The target was a response regulator from Bacteroidota: MQQTLVGERKFFTSKPQYNWQGKVIVIAEDVDTNYLLLKSILADTHAQIFWARDGEEVISICEQNRKVDIVLMDIQMPKINGYDATAIIKNKFPGIIVIAQTAYAMPNDNVRCFEAGCDDYISKPINSTLLLQKIDSHLSAKVR
The starting design was a 73-residue minibinder: DEEEAKEEMELYNIAQMYELAKKKAKSAKEEKAVEKLRKLYLKAKELLAAGNTKKFKKIIKKFEKENEKYLSQ

This is the structural model for those sequences.
């Protein structure tokens, strides 16, 4: 029998196991430890992961892989900023879901995300449970 | 100031990776891998607190390598 220290799992059904086999996620992140954290969070989901180190790379991956489902977009990447990259991606590939990774938000960050076309956002430092829930919500909506 | 914020985020990220690895580990092999990650994390925390940036960055790289090995199994 496996229990957490707080025992909360006993009062709920089993924690959902995310199975995203066949789904494609691009991580747009220029900092190695941020990328590796995201990869570690997604490790058991079976999603296919691509790594983009700047805004030009994320656009190139989306152009060459018509099956991209999710982009986790770090807004603070070099070259093309993440808002500009989002606008380009959403204009060319409106079916791709873009989730912005933001610094701790000023009140206007969610407005800027939506104006660029982001479908959602998550603030750093990344909470793994929240990230997985947001991705699952968007993937479920695409299926219906 | 900017470099300090980056180093603090790096430490936070590897702490989270260690916790994820610890939560998943079930076999003796996986527990040994998690123990390697734990030692590297604690060393990185010690080095950052001591202001030893050069050694801190080296330990971060070692942690990344060990974590990638863990994930590929």
């Amino acid at each position: 029998m496996q229990q957490t220290l707080v025992g909360e799992r006993k009062f709920f059904t089993s924690k959902p196991q995310y199975n995203w086999q066949g789904k494609v996620i691009v991580i747009a992140e220029d900092v190695d430890t941020n990328y590796l954290l995201l990869k570690s969070i997604l490790a058991d989901t079976h999603a296919q992961i691509f790594w983009a180190r700047d805004g030009e790379e994320v656009i190139s991956i989306c152009e060459q892989n018509r099956k991209v489902d999710i982009v986790l977009m770090d807004i603070q990447m070099p070259k093309i900023n993440g808002y500009d990259a989002t606008a380009i991606i959403k204009n060319k590939f409106p079916g791709i879901i873009v989730i912005a990774q933001t610094a701790y938000a000023m009140p206007n960050d969610n407005v800027r995300c939506f104006e660029a076309g982001c479908d959602d956002y998550i603030s750093k430092p990344i909470n793994s449970t929240l990230l997985l829930q947001k991705i699952d919500s968007h993937l479920s909506a695409k299926v219906r | 100031d900017e470099e300090e914020a980056k180093e603090e985020m790096e430490l936070y990220n590897i702490a989270q990776m260690y916790e994820l690895a610890k939560k998943k580990a079930k076999s003796a092999k996986e527990e040994k891998a998690v123990e390697k990650l734990r030692k590297l994390y604690l060393k990185a925390k010690e080095l950052l607190a001591a202001g030893n940036t050069k050694k801190f960055k080296k330990i971060i790289k070692k942690f990344e390598k060990e974590n990638e090995k863990y994930l590929s199994q």
Every structure here, and every gain, loss or null result, was calculated by computer; none was measured at the bench.

We began near the end of the binder's third helix, with proline in place of Leu71. The leucine had packed against the target's Ser40. This variant was a poorer predicted binder than the starting design, so Leu71 stayed. The binder settled in a shifted position, and Pro71 kept no lasting contact with the target. Proline is smaller than leucine and sits awkwardly within a helix, which may be why the contact was lost.

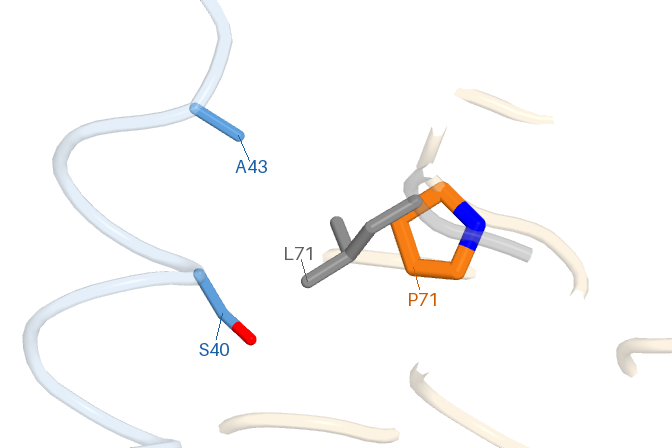
Close-up of proline in place of the binder's Leu71, near the target's Ser40 and Ala43, with the old side chain in gray, the new one in orange and the target's residues in blue. In every panel, a dashed line is a polar contact in that particular model; the text counts only contacts that most of the models share.

The next variant made two swaps on the binder's first helix: serine in place of Glu10, which had packed on the target's Thr33, and phenylalanine in place of Tyr12, which had packed on the target's Pro125. Predicted affinity fell, and neither swap was kept. Ser10 only grazed Thr33, and Phe12 held nothing steadily. Elsewhere, the binder's Glu68 gained a salt bridge with the target's Lys39, evidently not enough to compensate. Serine's shorter side chain probably reached Thr33 less well, though the two swaps can't be separated.

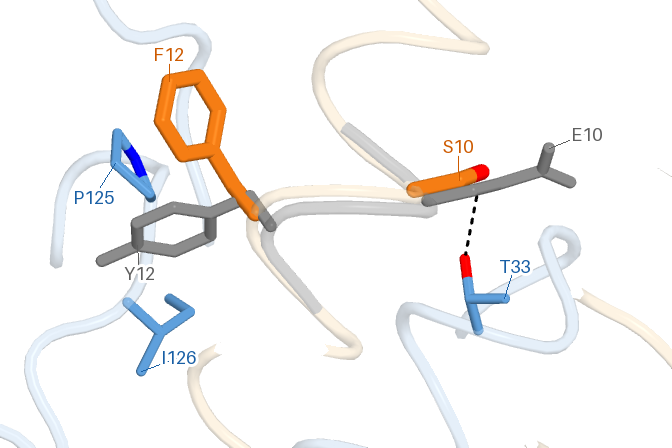
Close-up of serine in place of Glu10 and phenylalanine in place of Tyr12, with the target's Thr33, Pro125 and Ile126.

Back on the third helix, we looked at tyrosine in place of Glu68 together with alanine in place of Leu71. Glu68 had packed on the target's Leu36, and Leu71 on Ser40. Computed binding went down sharply, and the starting design remained the best so far. The model wasn't sure how this variant would sit, so its new contacts can't be read. Alanine is much smaller than leucine and may have left Ser40 poorly covered, but Tyr68 could equally have done the damage.

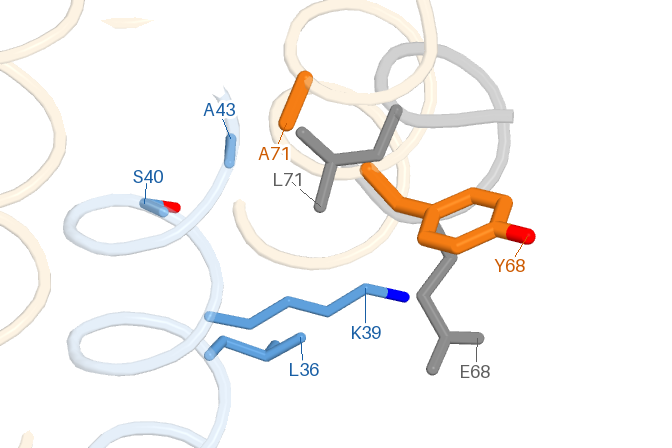
Close-up of alanine in place of Leu71 and tyrosine in place of Glu68, with the target's Leu36, Lys39, Ser40 and Ala43.

Glu68 came up again, this time as valine in place of Glu68, paired with tyrosine in place of Glu64. Glu64, also on the third helix, had packed on the target's Thr33 and Leu36, although its negative charge lay close to that of the target's Asp32. The predicted effect was negative, and both glutamates stayed. Again the placement was too uncertain to interpret. Removing the negative charge beside Asp32 had not been enough to help; the bulk of Tyr64 may have been a problem, but that is a guess.

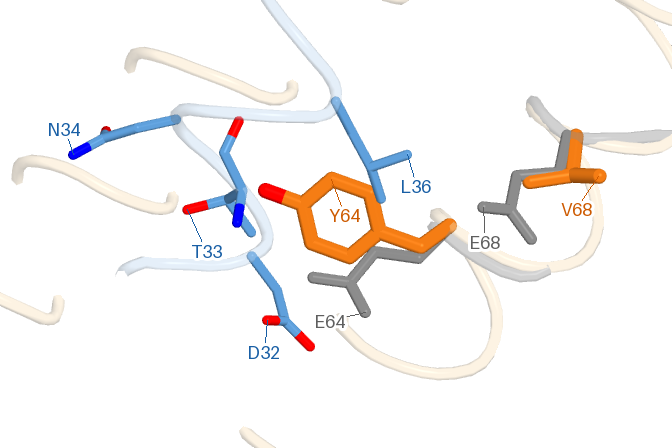
Close-up of tyrosine in place of Glu64 and valine in place of Glu68, the variant laid onto the earlier design's pose, with the target's Asp32, Thr33, Asn34 and Leu36.

Next came threonine in place of Lys24, on the first helix, and glycine in place of Asn67, on the third. Lys24 had packed on the target's Asp44 and formed a salt bridge with it; Asn67 had hydrogen-bonded to the target's Ser40. Predicted binding was much weaker, so the best design so far was still the one we started with. No trustworthy arrangement emerged, but threonine carries no charge and cannot replace lysine's salt bridge. That probably contributed, with an unknown share belonging to Gly67.

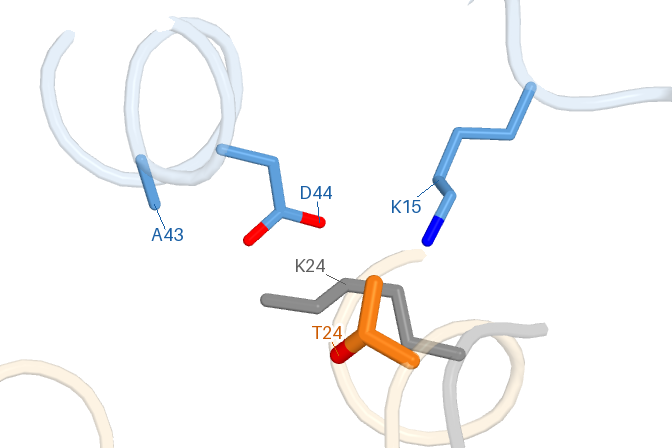
Close-up of threonine in place of Lys24, with the target's Lys15, Ala43 and Asp44.

Position 67 was then changed alone, to methionine in place of Asn67, putting the hydrogen bond to Ser40 at stake. This was a better predicted binder, and Met67 was carried forward. The new side chain packed on the target's Leu36. Around it, the binder's Met9 now packed on Pro125 and Glu64 hydrogen-bonded to the backbone of Thr33, while Asn13 lost its hydrogen bond to Thr33. The likely reason is that a greasy methionine suits a greasy leucine better than a polar asparagine does.

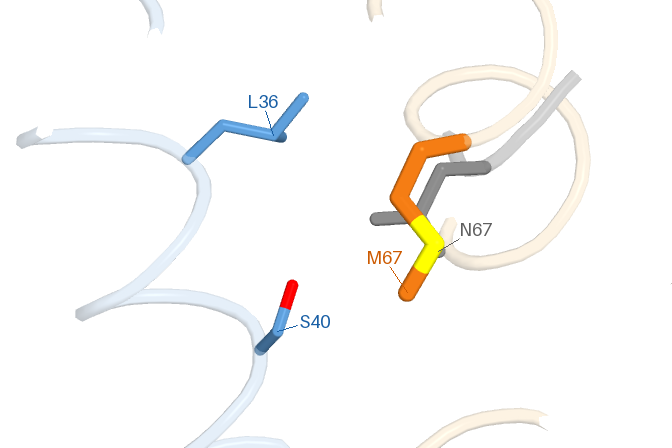
Close-up of methionine in place of Asn67, with the target's Leu36 and Ser40.

On top of Met67, the next variant placed glutamine in place of Glu3 and phenylalanine in place of Lys6, both early in the first helix. Neither old residue had held a steady contact with the target. Predicted affinity rose, and both swaps were carried forward. Gln3 still touched nothing steadily, but Phe6 packed on the target's Val31. An aromatic ring against a hydrophobic valine is a plausible source of the gain, although Gln3 was never tested separately.

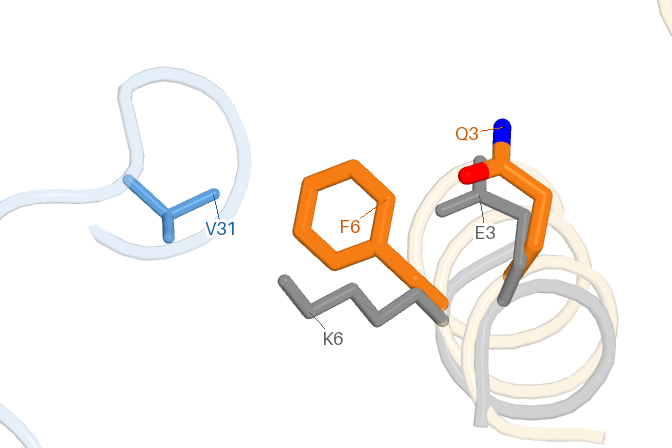
Close-up of phenylalanine in place of Lys6 and glutamine in place of Glu3, with the target's Val31.

We then took methionine in place of Lys23, on the first helix, with glutamine in place of Met67. Lys23 had no steady contact in the best design so far, and Met67 now made only a light one with Ser40. Computed binding dropped a long way, so Lys23 and Met67 were retained. The binder shifted, neither new side chain held the target steadily, and Asn13 no longer packed on Thr33. Glutamine is more polar than methionine, which may have hurt at 67, but Met23 can't be excluded.

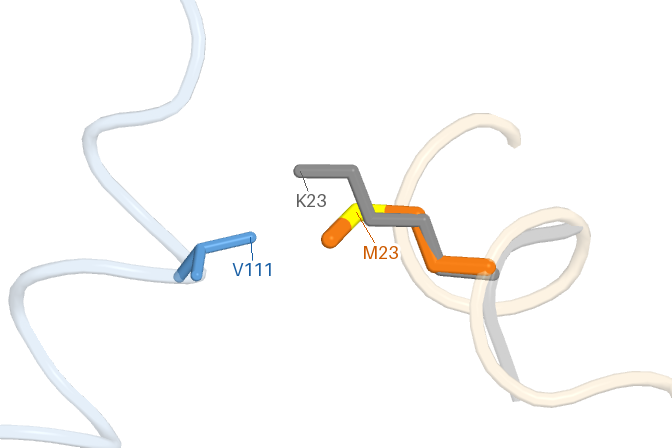
Close-up of methionine in place of Lys23, the old binder laid onto the new pose, with the target's Val111.

Two histidines followed on the third helix: histidine in place of Glu64 and histidine in place of Met67. Glu64 had packed on Thr33 and Leu36 and hydrogen-bonded to the backbone of Thr33, still close to the like-charged Asp32; Met67 had lightly touched Ser40. The variant was a far poorer predicted binder, and neither histidine was kept. His64 held on to Leu36 only, while His67 packed on Ser40. Asn13 exchanged its packing on Thr33 for hydrogen bonds, and Leu71 lost Lys39. The loss of Glu64's contacts with Thr33 probably mattered, although both positions had changed.

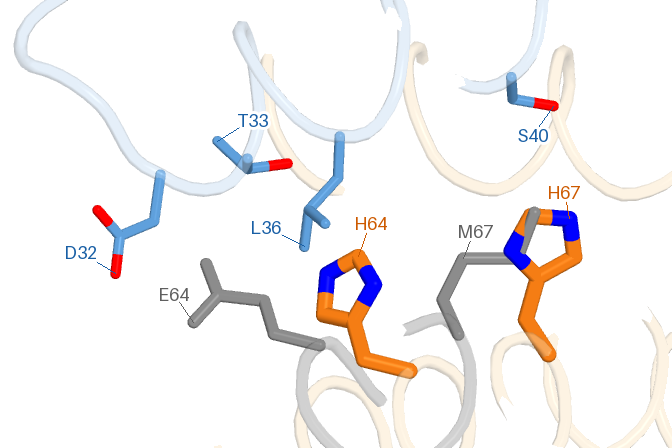
Close-up of histidine in place of Glu64 and histidine in place of Met67, with the target's Asp32, Thr33, Leu36 and Ser40.

Arginine in place of Glu64 came next, with alanine in place of Leu20. Leu20, on the first helix, had packed on the target's Ser40 and Ile41; Glu64 had the same contacts as before. On paper, arginine's positive charge should have welcomed Asp32. Yet the predicted effect was strongly negative, and the best design so far was unchanged. The model could not place this variant reliably. Alanine's small side chain would fill less space beside Ile41, a possible factor, but the two swaps remain tangled.

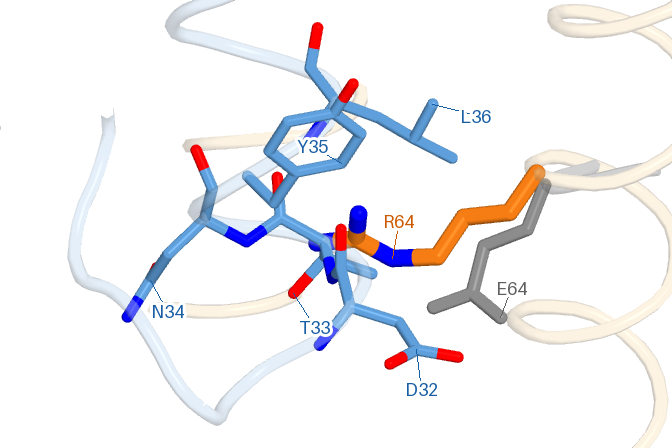
Close-up of arginine in place of Glu64, the variant laid onto the earlier design's pose, with the target's Asp32, Thr33, Asn34, Tyr35 and Leu36.

A single swap on the first helix followed: threonine in place of Ile14, which had made slight contact with the target's Thr33. Predicted binding was weaker, and Ile14 stayed. Thr14 kept no steady contact, and neighboring Asn13 stopped packing on Thr33. Threonine is smaller and more polar than isoleucine, so it probably supported this edge of the interface less well.

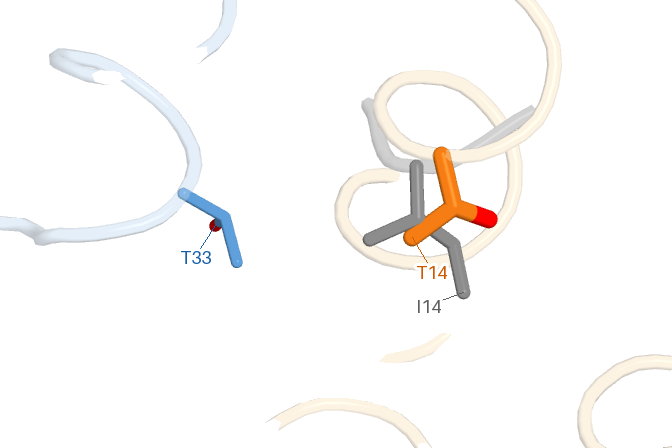
Close-up of threonine in place of Ile14, with the target's Thr33.

Asparagine in place of Met67 restored the original residue there, and it was joined by methionine in place of Glu10. Both old side chains were making only light contacts, Glu10 with Thr33 and Met67 with Ser40. Predicted affinity fell heavily, and neither swap was adopted. Asn67 recovered its hydrogen bond to Ser40, while Met10 merely skimmed Thr33. This agrees with the earlier gain from Met67, suggesting that a hydrophobic residue suits the spot better, but Met10 may share the blame.

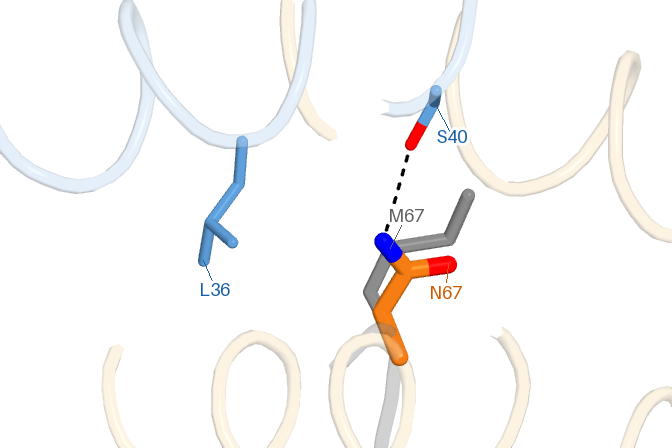
Close-up of asparagine in place of Met67, with the target's Leu36 and Ser40.

The following variant put tryptophan in place of Met17, in the middle of the first helix, and glutamine in place of Met67. Met17 had packed on the target's Thr33, Leu36 and Leu37; Met67 had its light touch on Ser40. It was a much poorer predicted binder, so both methionines remained. With no dependable placement, the new contacts are unknown. Tryptophan is far bulkier than methionine and may not have fitted, though Gln67 had already appeared in another losing pair.

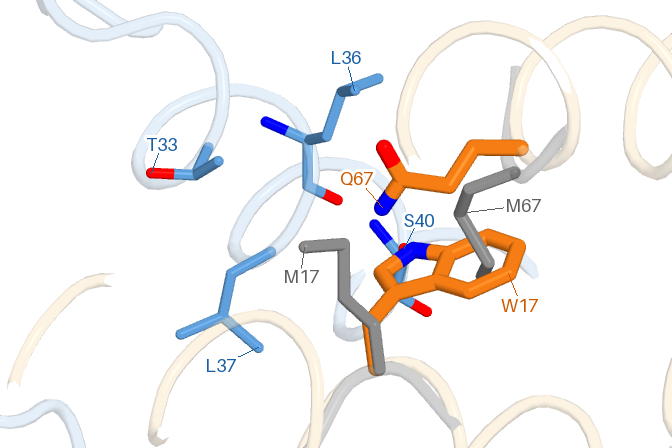
Close-up of tryptophan in place of Met17 and glutamine in place of Met67, the variant laid onto the earlier design's pose, with the target's Thr33, Leu36, Leu37 and Ser40.

Then came asparagine in place of Tyr12 and glutamine in place of Leu20. Tyr12 had packed on Pro125, and Leu20 on Ser40 and Ile41. Computed binding was essentially level with that of the best design so far, and the swaps were not carried forward. Asn12 held nothing steadily, and Gln20 just reached the target's Ser128. Losing that much packing would normally look costly, so the contacts don't explain the tie.

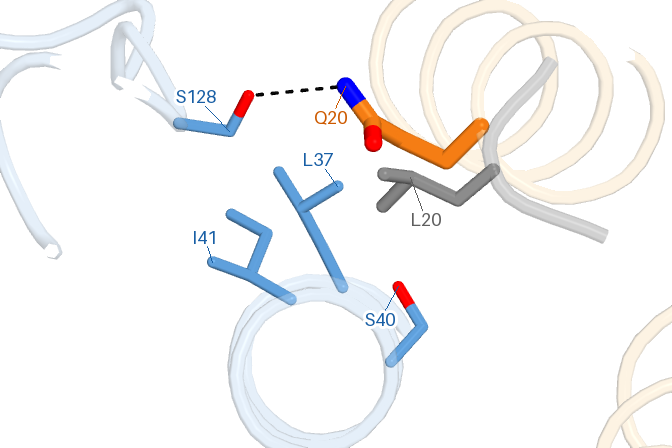
Close-up of glutamine in place of Leu20, with the target's Leu37, Ser40, Ile41 and Ser128.

We returned to position 71 with methionine in place of Leu71, which was packing on the target's Lys39 and Ser40. The predicted effect was negative, and the leucine stayed. Yet Met71 kept both contacts and added Leu36. More contact did not mean stronger predicted binding here, and the contact list offers no reason why.

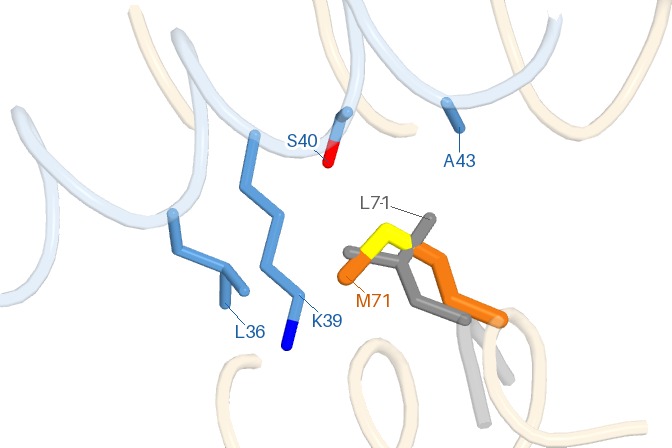
Close-up of methionine in place of Leu71, with the target's Leu36, Lys39, Ser40 and Ala43.

Two first-helix positions changed next: glutamate in place of Met9, which had lightly touched the target's Asn34 and Lys124, and tryptophan in place of Lys23, which had no steady contact. Predicted binding went down, and neither was kept. Glu9 made the same light touches, and Trp23 brushed the target's Ser14. Gln16 gained a hydrogen bond to Ser128, while Asn13 lost its packing on Thr33. A negative charge near Lys124 might have been expected to help; these contacts don't settle why the variant did worse.

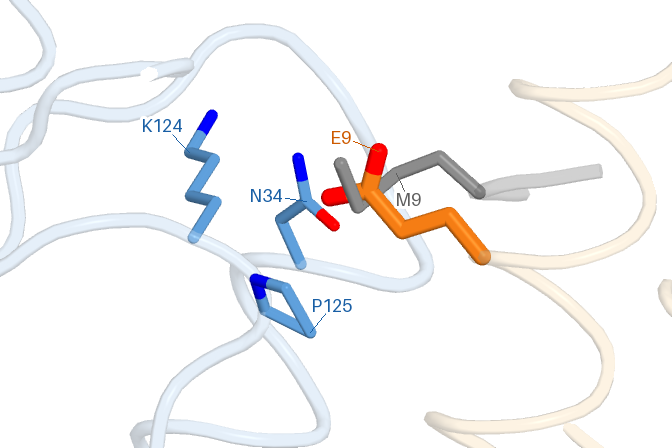
Close-up of glutamate in place of Met9, with the target's Asn34, Lys124 and Pro125.

Proline in place of Asn13 tested the first helix alone. Asn13 had packed on Thr33 and Leu37 and hydrogen-bonded to Asn34. The predicted effect was neutral, and Asn13 stayed for the time being. Pro13 kept the packing but lost the hydrogen bond. Tyr12 gained Leu37 and Glu64 a hydrogen bond to Thr33, while Phe6 lost Val31 and Leu71 lost Lys39. Those gains and losses may simply have balanced.

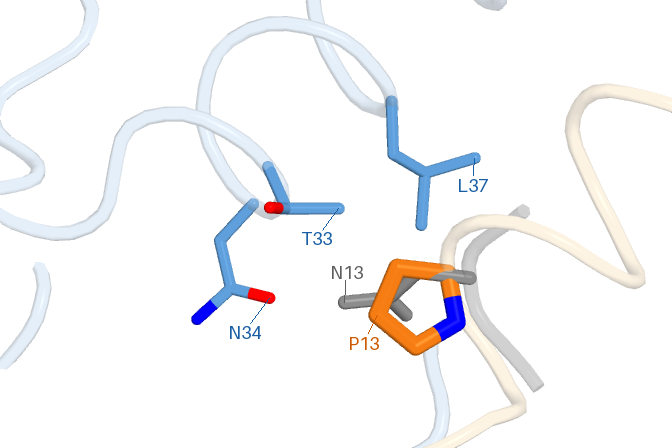
Close-up of proline in place of Asn13, with the target's Thr33, Asn34 and Leu37.

The same position was revisited with serine in place of Asn13, alongside glutamine in place of Glu10. Asn13 had the contacts just described, and Glu10 lightly touched Thr33. This was a better predicted binder, and both swaps were carried forward. Gln10 packed on Thr33 and hydrogen-bonded to it, Ser13 kept its packing on Leu37, and Glu64 gained a hydrogen bond to Thr33. An uncharged side chain that can still hydrogen-bond seems a good match for polar Thr33, though the pair's gain can't be divided.

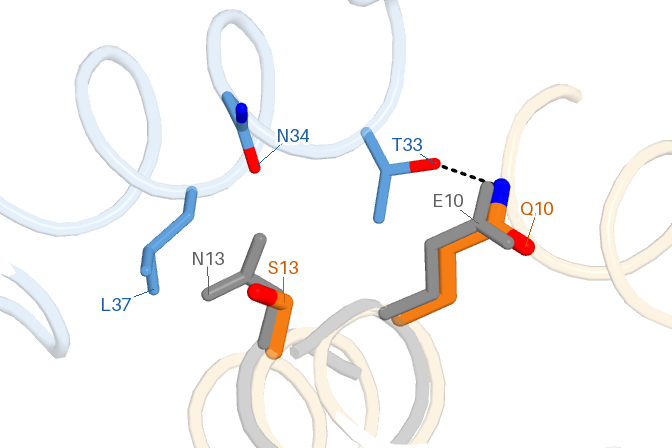
Close-up of serine in place of Asn13 and glutamine in place of Glu10, with the target's Thr33, Asn34 and Leu37.

That variant finished as the best design overall, with predicted binding far stronger than the starting design's. It carried Gln3, Phe6, Gln10, Ser13 and Met67: DEQEAFEEMQLYSIAQMYELAKKKAKSAKEEKAVEKLRKLYLKAKELLAAGNTKKFKKIIKKFEKEMEKYLSQ

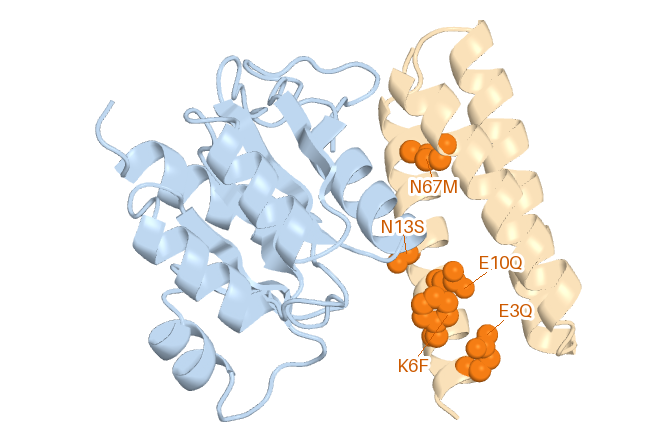
The whole final complex, with the target in pale blue, the binder in pale orange and the side chains that differ from the start shown as orange spheres.

So what does this target want from a binder? The predictions favor a first helix with a greasy face against the target's Leu36 and Leu37, supplied mainly by Met17, with Ile14 kept hydrophobic nearby. Early in that helix, Phe6 suits Val31. Position 10 appears to want a polar, uncharged side chain long enough to engage Thr33, as glutamine does; serine and methionine there both appeared in losing pairs. Position 13 is more tolerant: proline was neutral, and serine was part of a winning pair. Lys24 is worth keeping for its salt bridge with Asp44.

On the third helix, the clearest preference is for leucine at 71, since proline and methionine each did worse alone. Methionine at 67 beat asparagine in a direct comparison, and every pair that made 67 polar again lost heavily. Its benefit may be indirect, because Met67 has no notable contact in the final model. Glu64 is best left alone: despite sitting near Asp32, it bonds to Thr33, and tyrosine, histidine and arginine all appeared in losing pairs.

The predictions also advise against a bulky tryptophan at 17, with the caution that it was tested only alongside another swap. Tyr12 and Leu20 look less critical than their contacts suggest, since replacing both together with polar residues changed little. And a longer contact list is no guarantee, as Met71 showed.